Engineer: The target is a thioredoxin from Oscillatoriales, and the binder is a nanobody.

Target sequence: MTANPIDLTTESFKSEVIESTDPVLVDFFAPWCGPCRVMNPLVATIAQDYAGVLKVAKLNVDDAPAIASQYKITAIPSLLVFRNGEVIEHLPGLISQAKLKERLQSLGLAPTALV

Starting design: EVQLVESGGGLVQAGGSLGLSCSASGLLISKTEVGWYRQAPGKQREFVARIKIDGILDYADTVKGRFTISRDNAKNTVYLQMNSLKPEDTAVYYCSSLPSPKLIYWGQGTLVTVSS

The two are predicted to dock like this:
């Protein structure tokens, strides 16, 4: 079963992120942002490795400026981790896969084992 | 904490001029690429002008000859002088900075409305 990042809209943010029963990692990005494009494969890998325990999603800040403003996103890329509708981690800028997994582990999240 | 604060936006008649300012804190504009982007309603942001780290100026084709970017390093402030304004220049103008290849900052924006 392949898990891919969910593309969020202003309309889907509440149900997919705030009301989610799983923690949600949201990648705030924009298409014109070079560093954001470099982060894309990392975000895809995290979606695969954490399938079933972490929802992974992406939000284009130009399509949802009100949401970006609500969470004070003034730099991209930015990764936010939501749990029970609250932000529990904010990671601005490019980050390595190892560092991101380390931060997720500190929040009590571990990769899903693949057989 | 990096903050970029734009000012100088407002309503102006077509053919008029307007100067924008961007006050920076938490970084030195002399040591980073700085610039301006704009976003019209319902559109993605587009590039307007930048000052590269080596001091070279770069402009979008749609504004060349009408807009001038400059900076005052002592005041840590970036400027955009806009002349011969057109209704198509109506947008929220964002000051931006790229202090490293890992991250792009912007401010809250200032609205420029050009009436015909």
């Amino acid at each position: 079963m392949t898990a891919n990042p969910i593309d969020l809209t202003t309309e889907s943010f509440k149900s997919e992120v705030i009301e989610s029963t799983d923690p949600v990692l949201v990648d705030f990005f924009a298409p014109w942002c070079g560093p954001c494009r470099v982060m894309n494969p990392l975000v895809a890998t995290i979606a695969q490795d954490y399938a079933g325990v972490l929802k992974v999603a992406k939000l284009n800040v130009d399509d949802a400026p009100a949401i970006a403003s609500q969470y004070k996103i003034t730099a991209i890329p930015s990764l936010l981790v939501f749990r029970n509708g609250e932000v529990i981690e904010h990671l601005p800028g490019l980050i390595s896969q190892a560092k991101l997994k380390e931060r997720l582990q500190s929040l009590g999240l571990a990769p899903t084992a693949l057989v | 904490e990096v903050q970029l604060v734009e000012s100088g936006g407002g309503l102006v008649q077509a053919g008029g001029s307007l100067g924008l300012s961007c006050s920076a804190s938490g970084l030195l504009i002399s040591k980073t690429e700085v610039g301006w982007y704009r976003q019209a309603p319902g559109k993605q942001r587009e590039f307007v002008a930048r000052i590269k780290i080596d001091g070279i100026l770069d402009y979008a084709d749609t504004v060349k000859g009408r807009f001038t970017i400059s900076r005052d390093n002592a005041k840590n402030t970036v400027y955009l002088q806009m002349n011969s304004l057109k209704p198509e220049d109506t947008a929220v103008y964002y000051c931006s900075s790229l202090p490293s290849p890992k991250l792009i900052y912007w401010g809250q924006g200032t609205l420029v409305t050009v009436s015909s």

How does the starting design sit?

Analyst: Every structure and outcome here is computed, and none is measured. Numbering is sequential along each chain, with no antibody scheme.

The binder's CDR3 lies along target loops beside the active-site cysteines. Lys102 touches target Leu94, and their backbones form a hydrogen bond. Leu103 rests against target Ala75, Ile76, Pro92 and Gly93. Ile104 covers target Trp32, Cys33 and Pro35, with a backbone hydrogen bond to Ile76, while Tyr105 leans on Ala75.

In the framework, Trp106 nestles among target Trp32, Val61 and Ile73 through Ile76, pairing its backbone with Thr74. Arg45 lies against target Trp32 and forms a salt bridge with Asp62, and Gln44 hydrogen-bonds to target Asp63.

Engineer: Call the best design so far the template, with each variant built on it and compared with it. What does the binder mutation I104R do?

Analyst: It comes out behind in the prediction. Ile104 covers target Trp32, Cys33 and Pro35, whereas the arginine variant cannot be placed reliably. A long, charged side chain probably suits that nonpolar patch poorly.

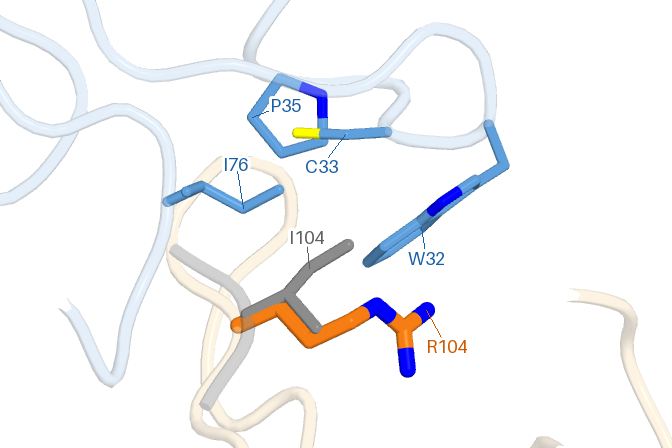
I104R laid onto the template's pose, with the old side chain gray, the new one orange, and target Trp32, Cys33, Pro35 and Ile76 blue. In every panel, a dashed line is a polar contact in that particular model; a bond that most other predictions lack is treated as absent in the text.

Engineer: And I104T?

Analyst: That is predicted to be deleterious, and the pose is again uncertain. Threonine keeps isoleucine's branching but is smaller and carries a hydroxyl, so the patch around target Trp32 seems to favor hydrocarbon.

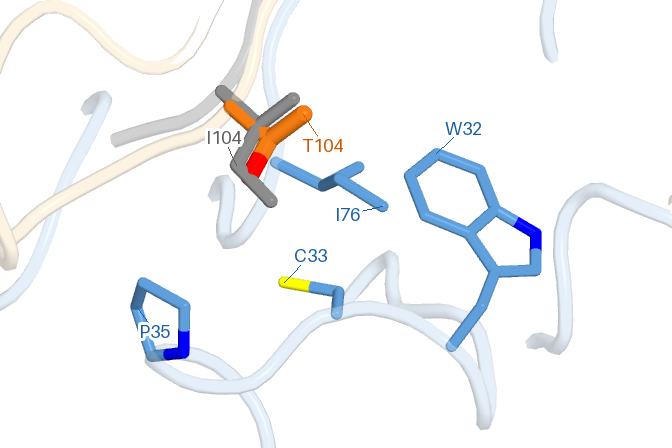
I104T beside target Trp32, Cys33, Pro35 and Ile76.

Engineer: What about P101D, also in CDR3?

Analyst: It comes out far ahead in the prediction and becomes the template. Proline and aspartate both only graze target Pro35 and Leu94, so local contacts do not explain the gain. Elsewhere, framework Tyr37 now meets target Trp32. Removing proline's rigid ring may let the loop settle differently.

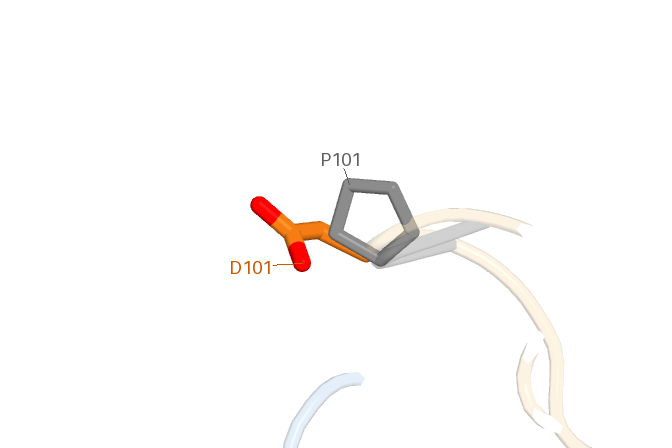
P101D, with no target residue close enough to be drawn.

Engineer: How do L103S and Y105S fare together?

Analyst: They are predicted to be strongly deleterious. Leu103 spans target Ala75, Ile76, Pro92 and Gly93, and Tyr105 rests on Ala75; with two serines, no dependable pose emerges. Lost nonpolar surface is a plausible cause, though this variant cannot separate the mutations.

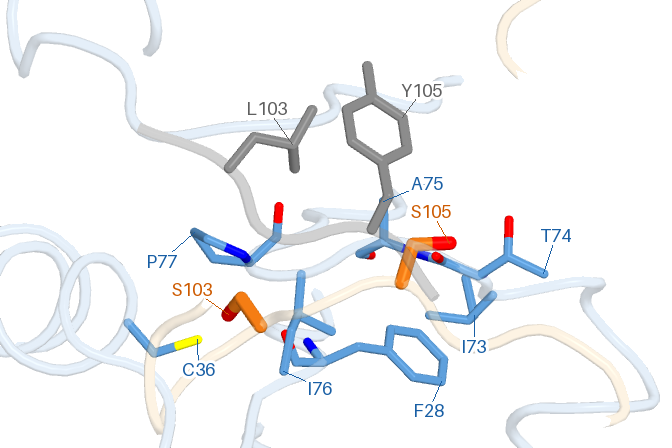
L103S and Y105S laid onto the template's pose, near target Thr74, Ala75, Ile76 and Pro77.

Engineer: And L103I with I104L?

Analyst: This pair comes out ahead in the prediction, and both mutations are kept. Ile103 retains target Ala75, Pro92 and Gly93 but releases Ile76. Leu104 keeps Trp32 and the backbone bond, giving up Cys33 and Pro35, and binder Leu98 now reaches Pro35. The hydrophobic groups may fit better overall, but neither mutation can be credited alone.

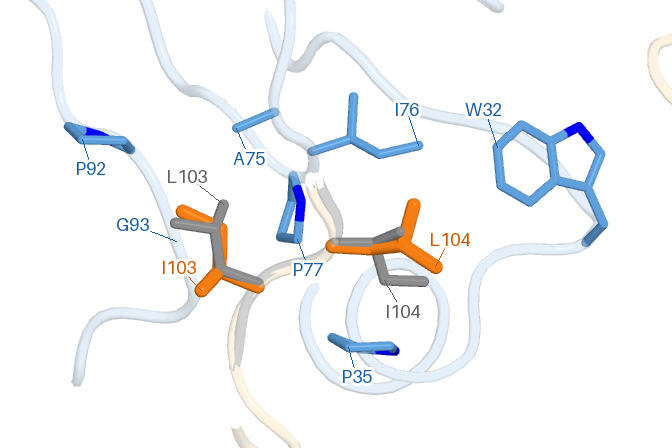
L103I and I104L among target Trp32, Pro35, Ala75, Ile76, Pro92 and Gly93.

Engineer: What happens with I53S, in CDR2, plus K102A?

Analyst: The prediction puts that variant behind. Position 53 has no lasting target contact with either residue, and Ala102 preserves both the packing and the backbone bond with target Leu94. The contacts leave the decline unexplained.

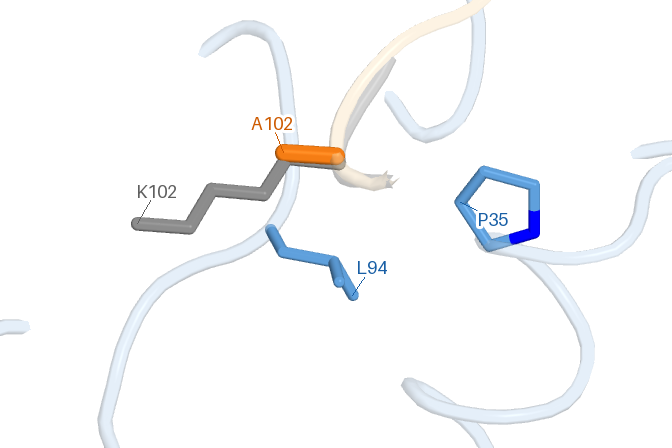
K102A near target Pro35 and Leu94.

Engineer: P99V with L104V?

Analyst: They are predicted to be beneficial, giving a new template. Position 99 stays clear of the target. Val104 keeps target Trp32 and the backbone bond to Ile76, and adds Pro35. Its compact, branched shape may suit the patch, although losing a loop proline could also contribute.

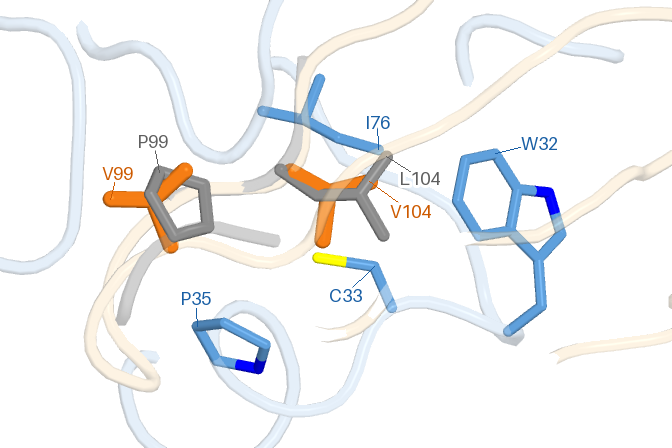
L104V and P99V, with target Trp32, Cys33, Pro35 and Ile76.

Engineer: How about K102L and Y105W?

Analyst: These come out far behind in the prediction. Leu102 engages target Leu94 as lysine does, and Trp105 still rests on target Ala75. The contacts offer no explanation, but extra hydrophobic bulk is evidently no automatic gain.

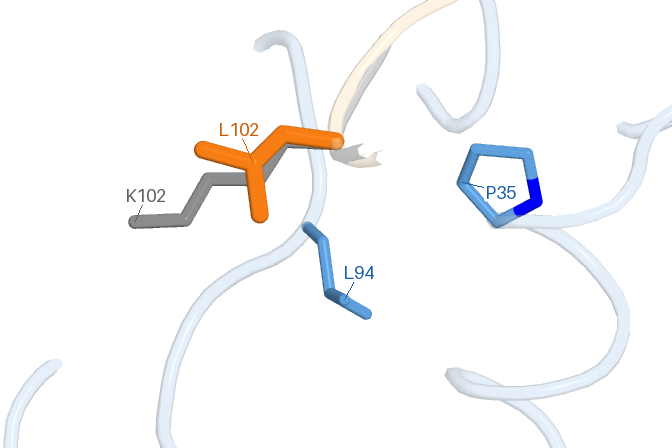
K102L near target Pro35 and Leu94.

Engineer: And I29V, in CDR1, with K102A?

Analyst: That is predicted to be neutral, so the template stays. Neither residue at 29 steadily touches the target. Ala102 loses its packing against target Leu94 but keeps the backbone hydrogen bond, which suggests that the main chain matters more here than the lysine.

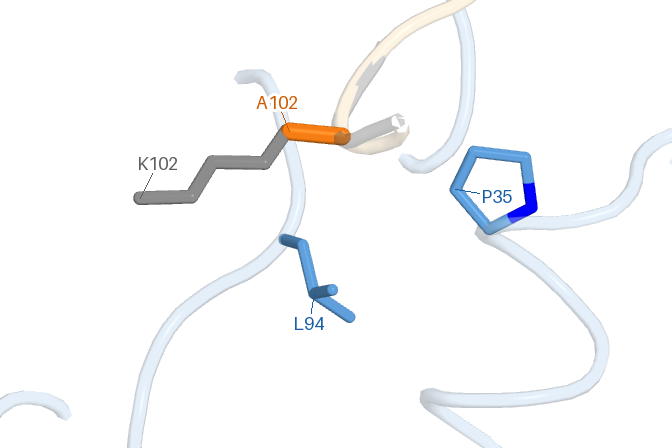
K102A alongside target Pro35 and Leu94.

Engineer: What do I103A and Y105R do?

Analyst: The predicted effect is strongly deleterious, and the binder's placement becomes doubtful. Alanine is probably too short to replace Ile103 over target Ala75, Pro92 and Gly93, while arginine brings charge to where Tyr105 meets Ala75. Either could be responsible.

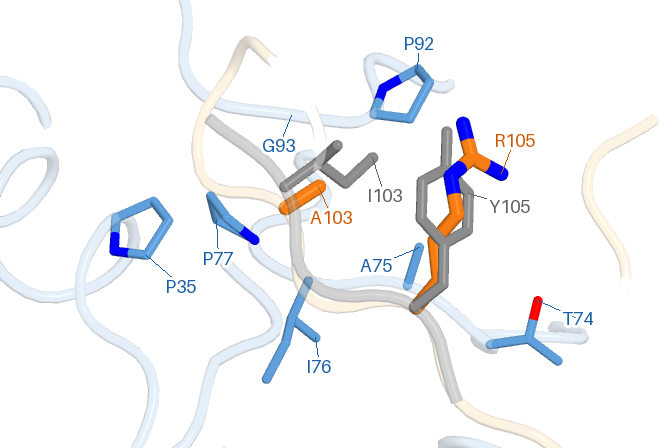
I103A and Y105R laid onto the template's pose, near target Ala75, Pro92 and Gly93.

Engineer: L98F with Y105D?

Analyst: The pair falls far behind in the prediction, with no trustworthy pose. Phenylalanine may crowd target Pro35 where Leu98 fits, and aspartate trades the ring on target Ala75 for a charge.

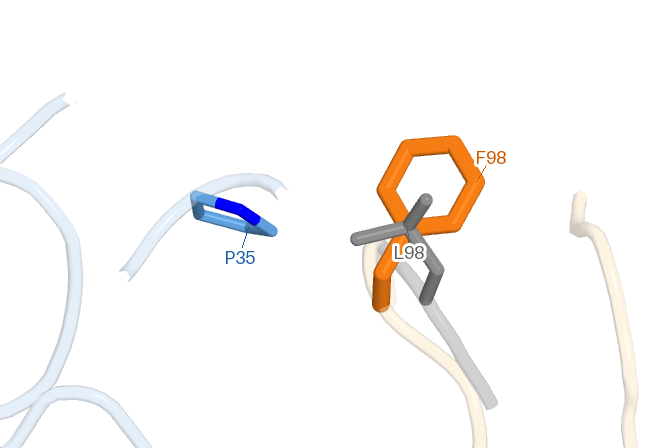
L98F laid onto the template's pose, beside target Pro35.

Engineer: And L98P with I103F?

Analyst: They are predicted to be strongly deleterious, and the pose is unresolved. Proline could distort the loop where Leu98 meets target Pro35, and a rigid ring may not fit where Ile103 lies against target Ala75, Pro92 and Gly93.

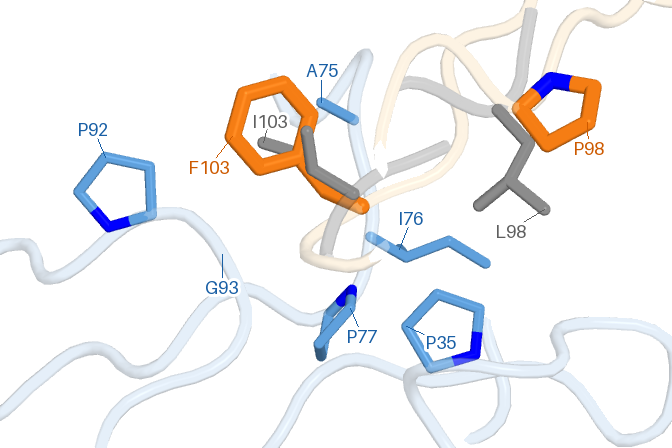
I103F and L98P, with target Pro35, Ala75, Pro92 and Gly93.

Engineer: What does I103M do alone?

Analyst: Methionine comes out behind in the prediction. It touches target Ala75, Pro92 and Gly93 just as isoleucine does, so the difference may lie in shape. Isoleucine's branch favors an extended backbone, whereas methionine has more flexibility to lose on binding.

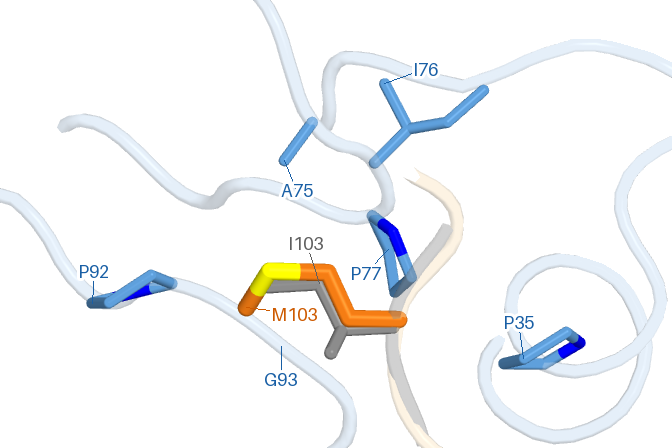
I103M near target Ala75, Pro92 and Gly93.

Engineer: How does L98V with I103Y fare?

Analyst: It is predicted to be strongly deleterious. Val98 no longer reaches target Pro35, and Tyr103 keeps Pro92 and Gly93 but loses Ala75. Binder Val104 gains target Cys33, while binder Trp106 comes off target Trp32. Together, the mutations seem to unsettle the packing beyond their own positions.

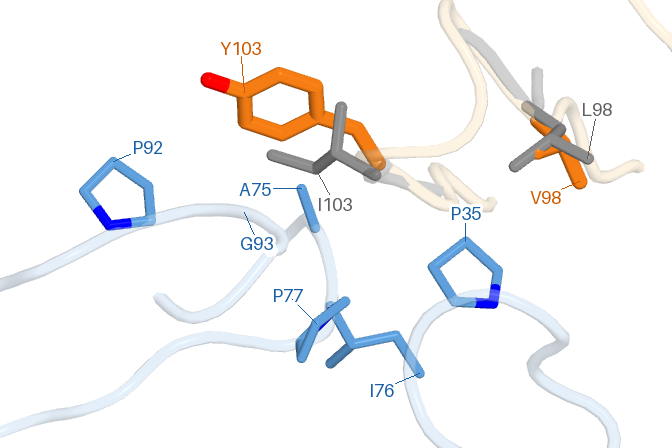
I103Y and L98V, with target Pro35, Ala75, Pro92 and Gly93.

Engineer: And D101E?

Analyst: That is predicted to be neutral, and aspartate stays. Both acids merely brush target Pro35 and Leu94, so side-chain length seems to matter little.

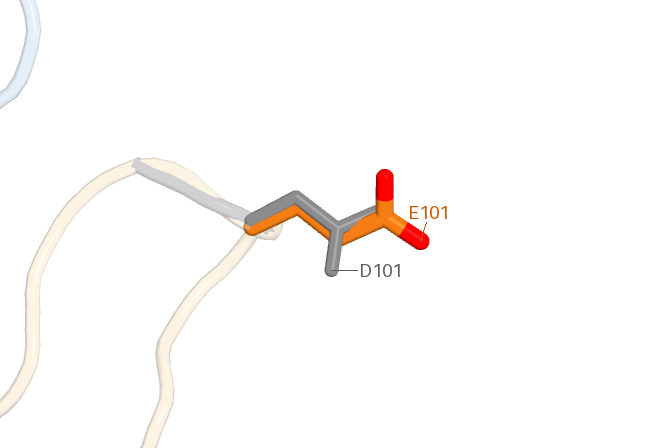
D101E, with no target residue near enough to be shown.

Engineer: What about I103D and Y105K?

Analyst: The prediction places them far behind and yields no reliable pose. Two charges replace the side chains covering target Ala75, Pro92 and Gly93. That surface probably offers little to compensate charged groups for shedding water.

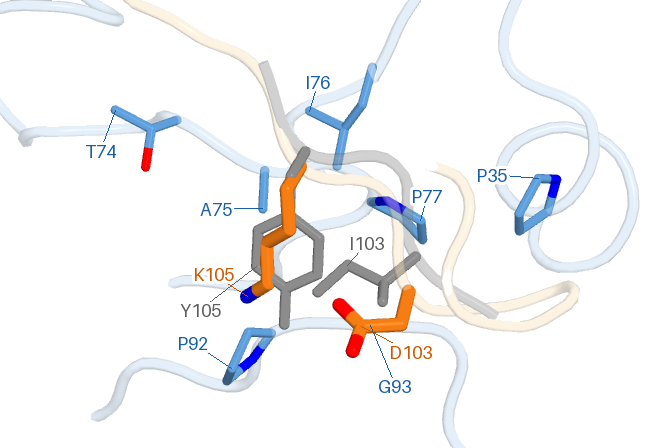
I103D and Y105K laid onto the template's pose, near target Ala75, Pro92 and Gly93.

Engineer: L98I with Y105D?

Analyst: This is predicted to be strongly deleterious, with the placement uncertain. Isoleucine is a modest change from the Leu98 that touches target Pro35. Both variants carrying aspartate in place of the tyrosine on target Ala75 fare badly, which makes it a suspect, but both also alter position 98.

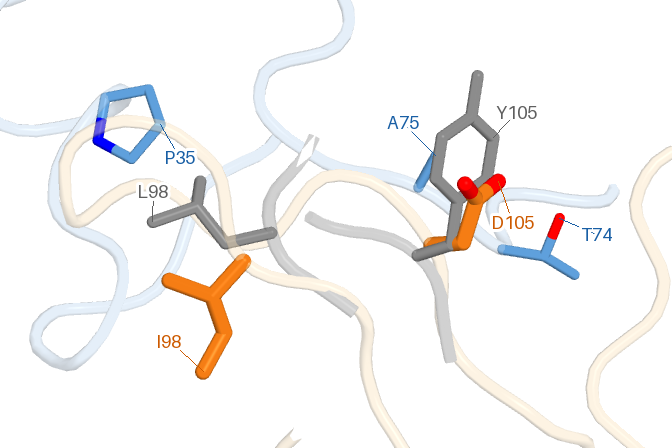
Y105D and L98I laid onto the template's pose, near target Pro35, Thr74 and Ala75.

Engineer: And V104I with Y105S?

Analyst: They come out level in the prediction, leaving the template unchanged. Ile104 keeps valine's contacts and adds target Cys33, while Ser105 only skims target Thr74 and Ala75. The tyrosine seems dispensable, unless isoleucine offsets its loss. That hints that L103S weighs more in the double-serine variant.

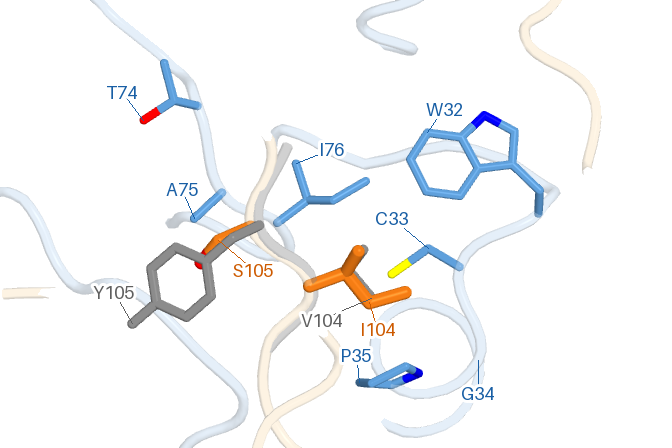
V104I and Y105S beside target Trp32, Cys33, Pro35, Thr74 and Ala75.

Engineer: Which design is best overall?

Analyst: The one carrying P99V, P101D, L103I and I104V relative to the start. It comes out far ahead of the starting design in the prediction, with a confidently modelled interface.

Final design: EVQLVESGGGLVQAGGSLGLSCSASGLLISKTEVGWYRQAPGKQREFVARIKIDGILDYADTVKGRFTISRDNAKNTVYLQMNSLKPEDTAVYYCSSLVSDKIVYWGQGTLVTVSS

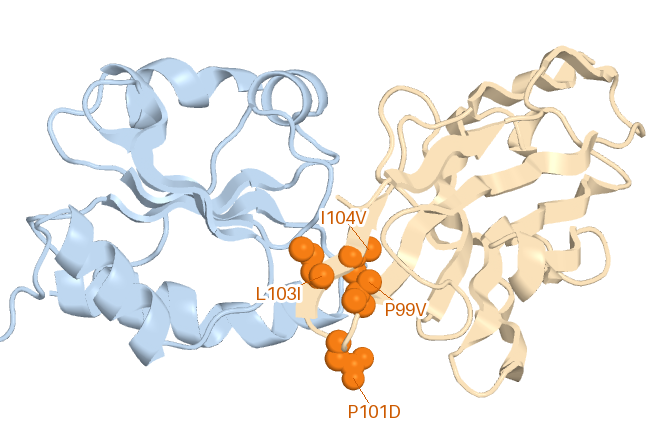
The final complex, with the target pale blue, the binder pale orange, and side chains that differ from the start as orange spheres.

Engineer: So what does this target want from a binder?

Analyst: The predictions favor an extended stretch whose backbone at binder positions 102, 104 and 106 hydrogen-bonds to target Leu94, Ile76 and Thr74. Its side chains do best when branched and nonpolar at 103 and 104: isoleucine over target Ala75, Pro92 and Gly93, and valine or perhaps isoleucine against target Trp32 and Pro35. Leu98 also covers Pro35, and either acid is favored over proline at 101.

The framework, never varied here, surrounds target Trp32 with Tyr37, Arg45 and Trp106, while Gln39, Gln44 and Arg45 make polar contacts with target Asn60, Asp62 and Asp63.

The predictions disfavor arginine or threonine at 104 and methionine at 103. Judging only from paired mutations, they also argue against small, charged or aromatic residues at 103, charge or tryptophan at 105, and replacing Leu98.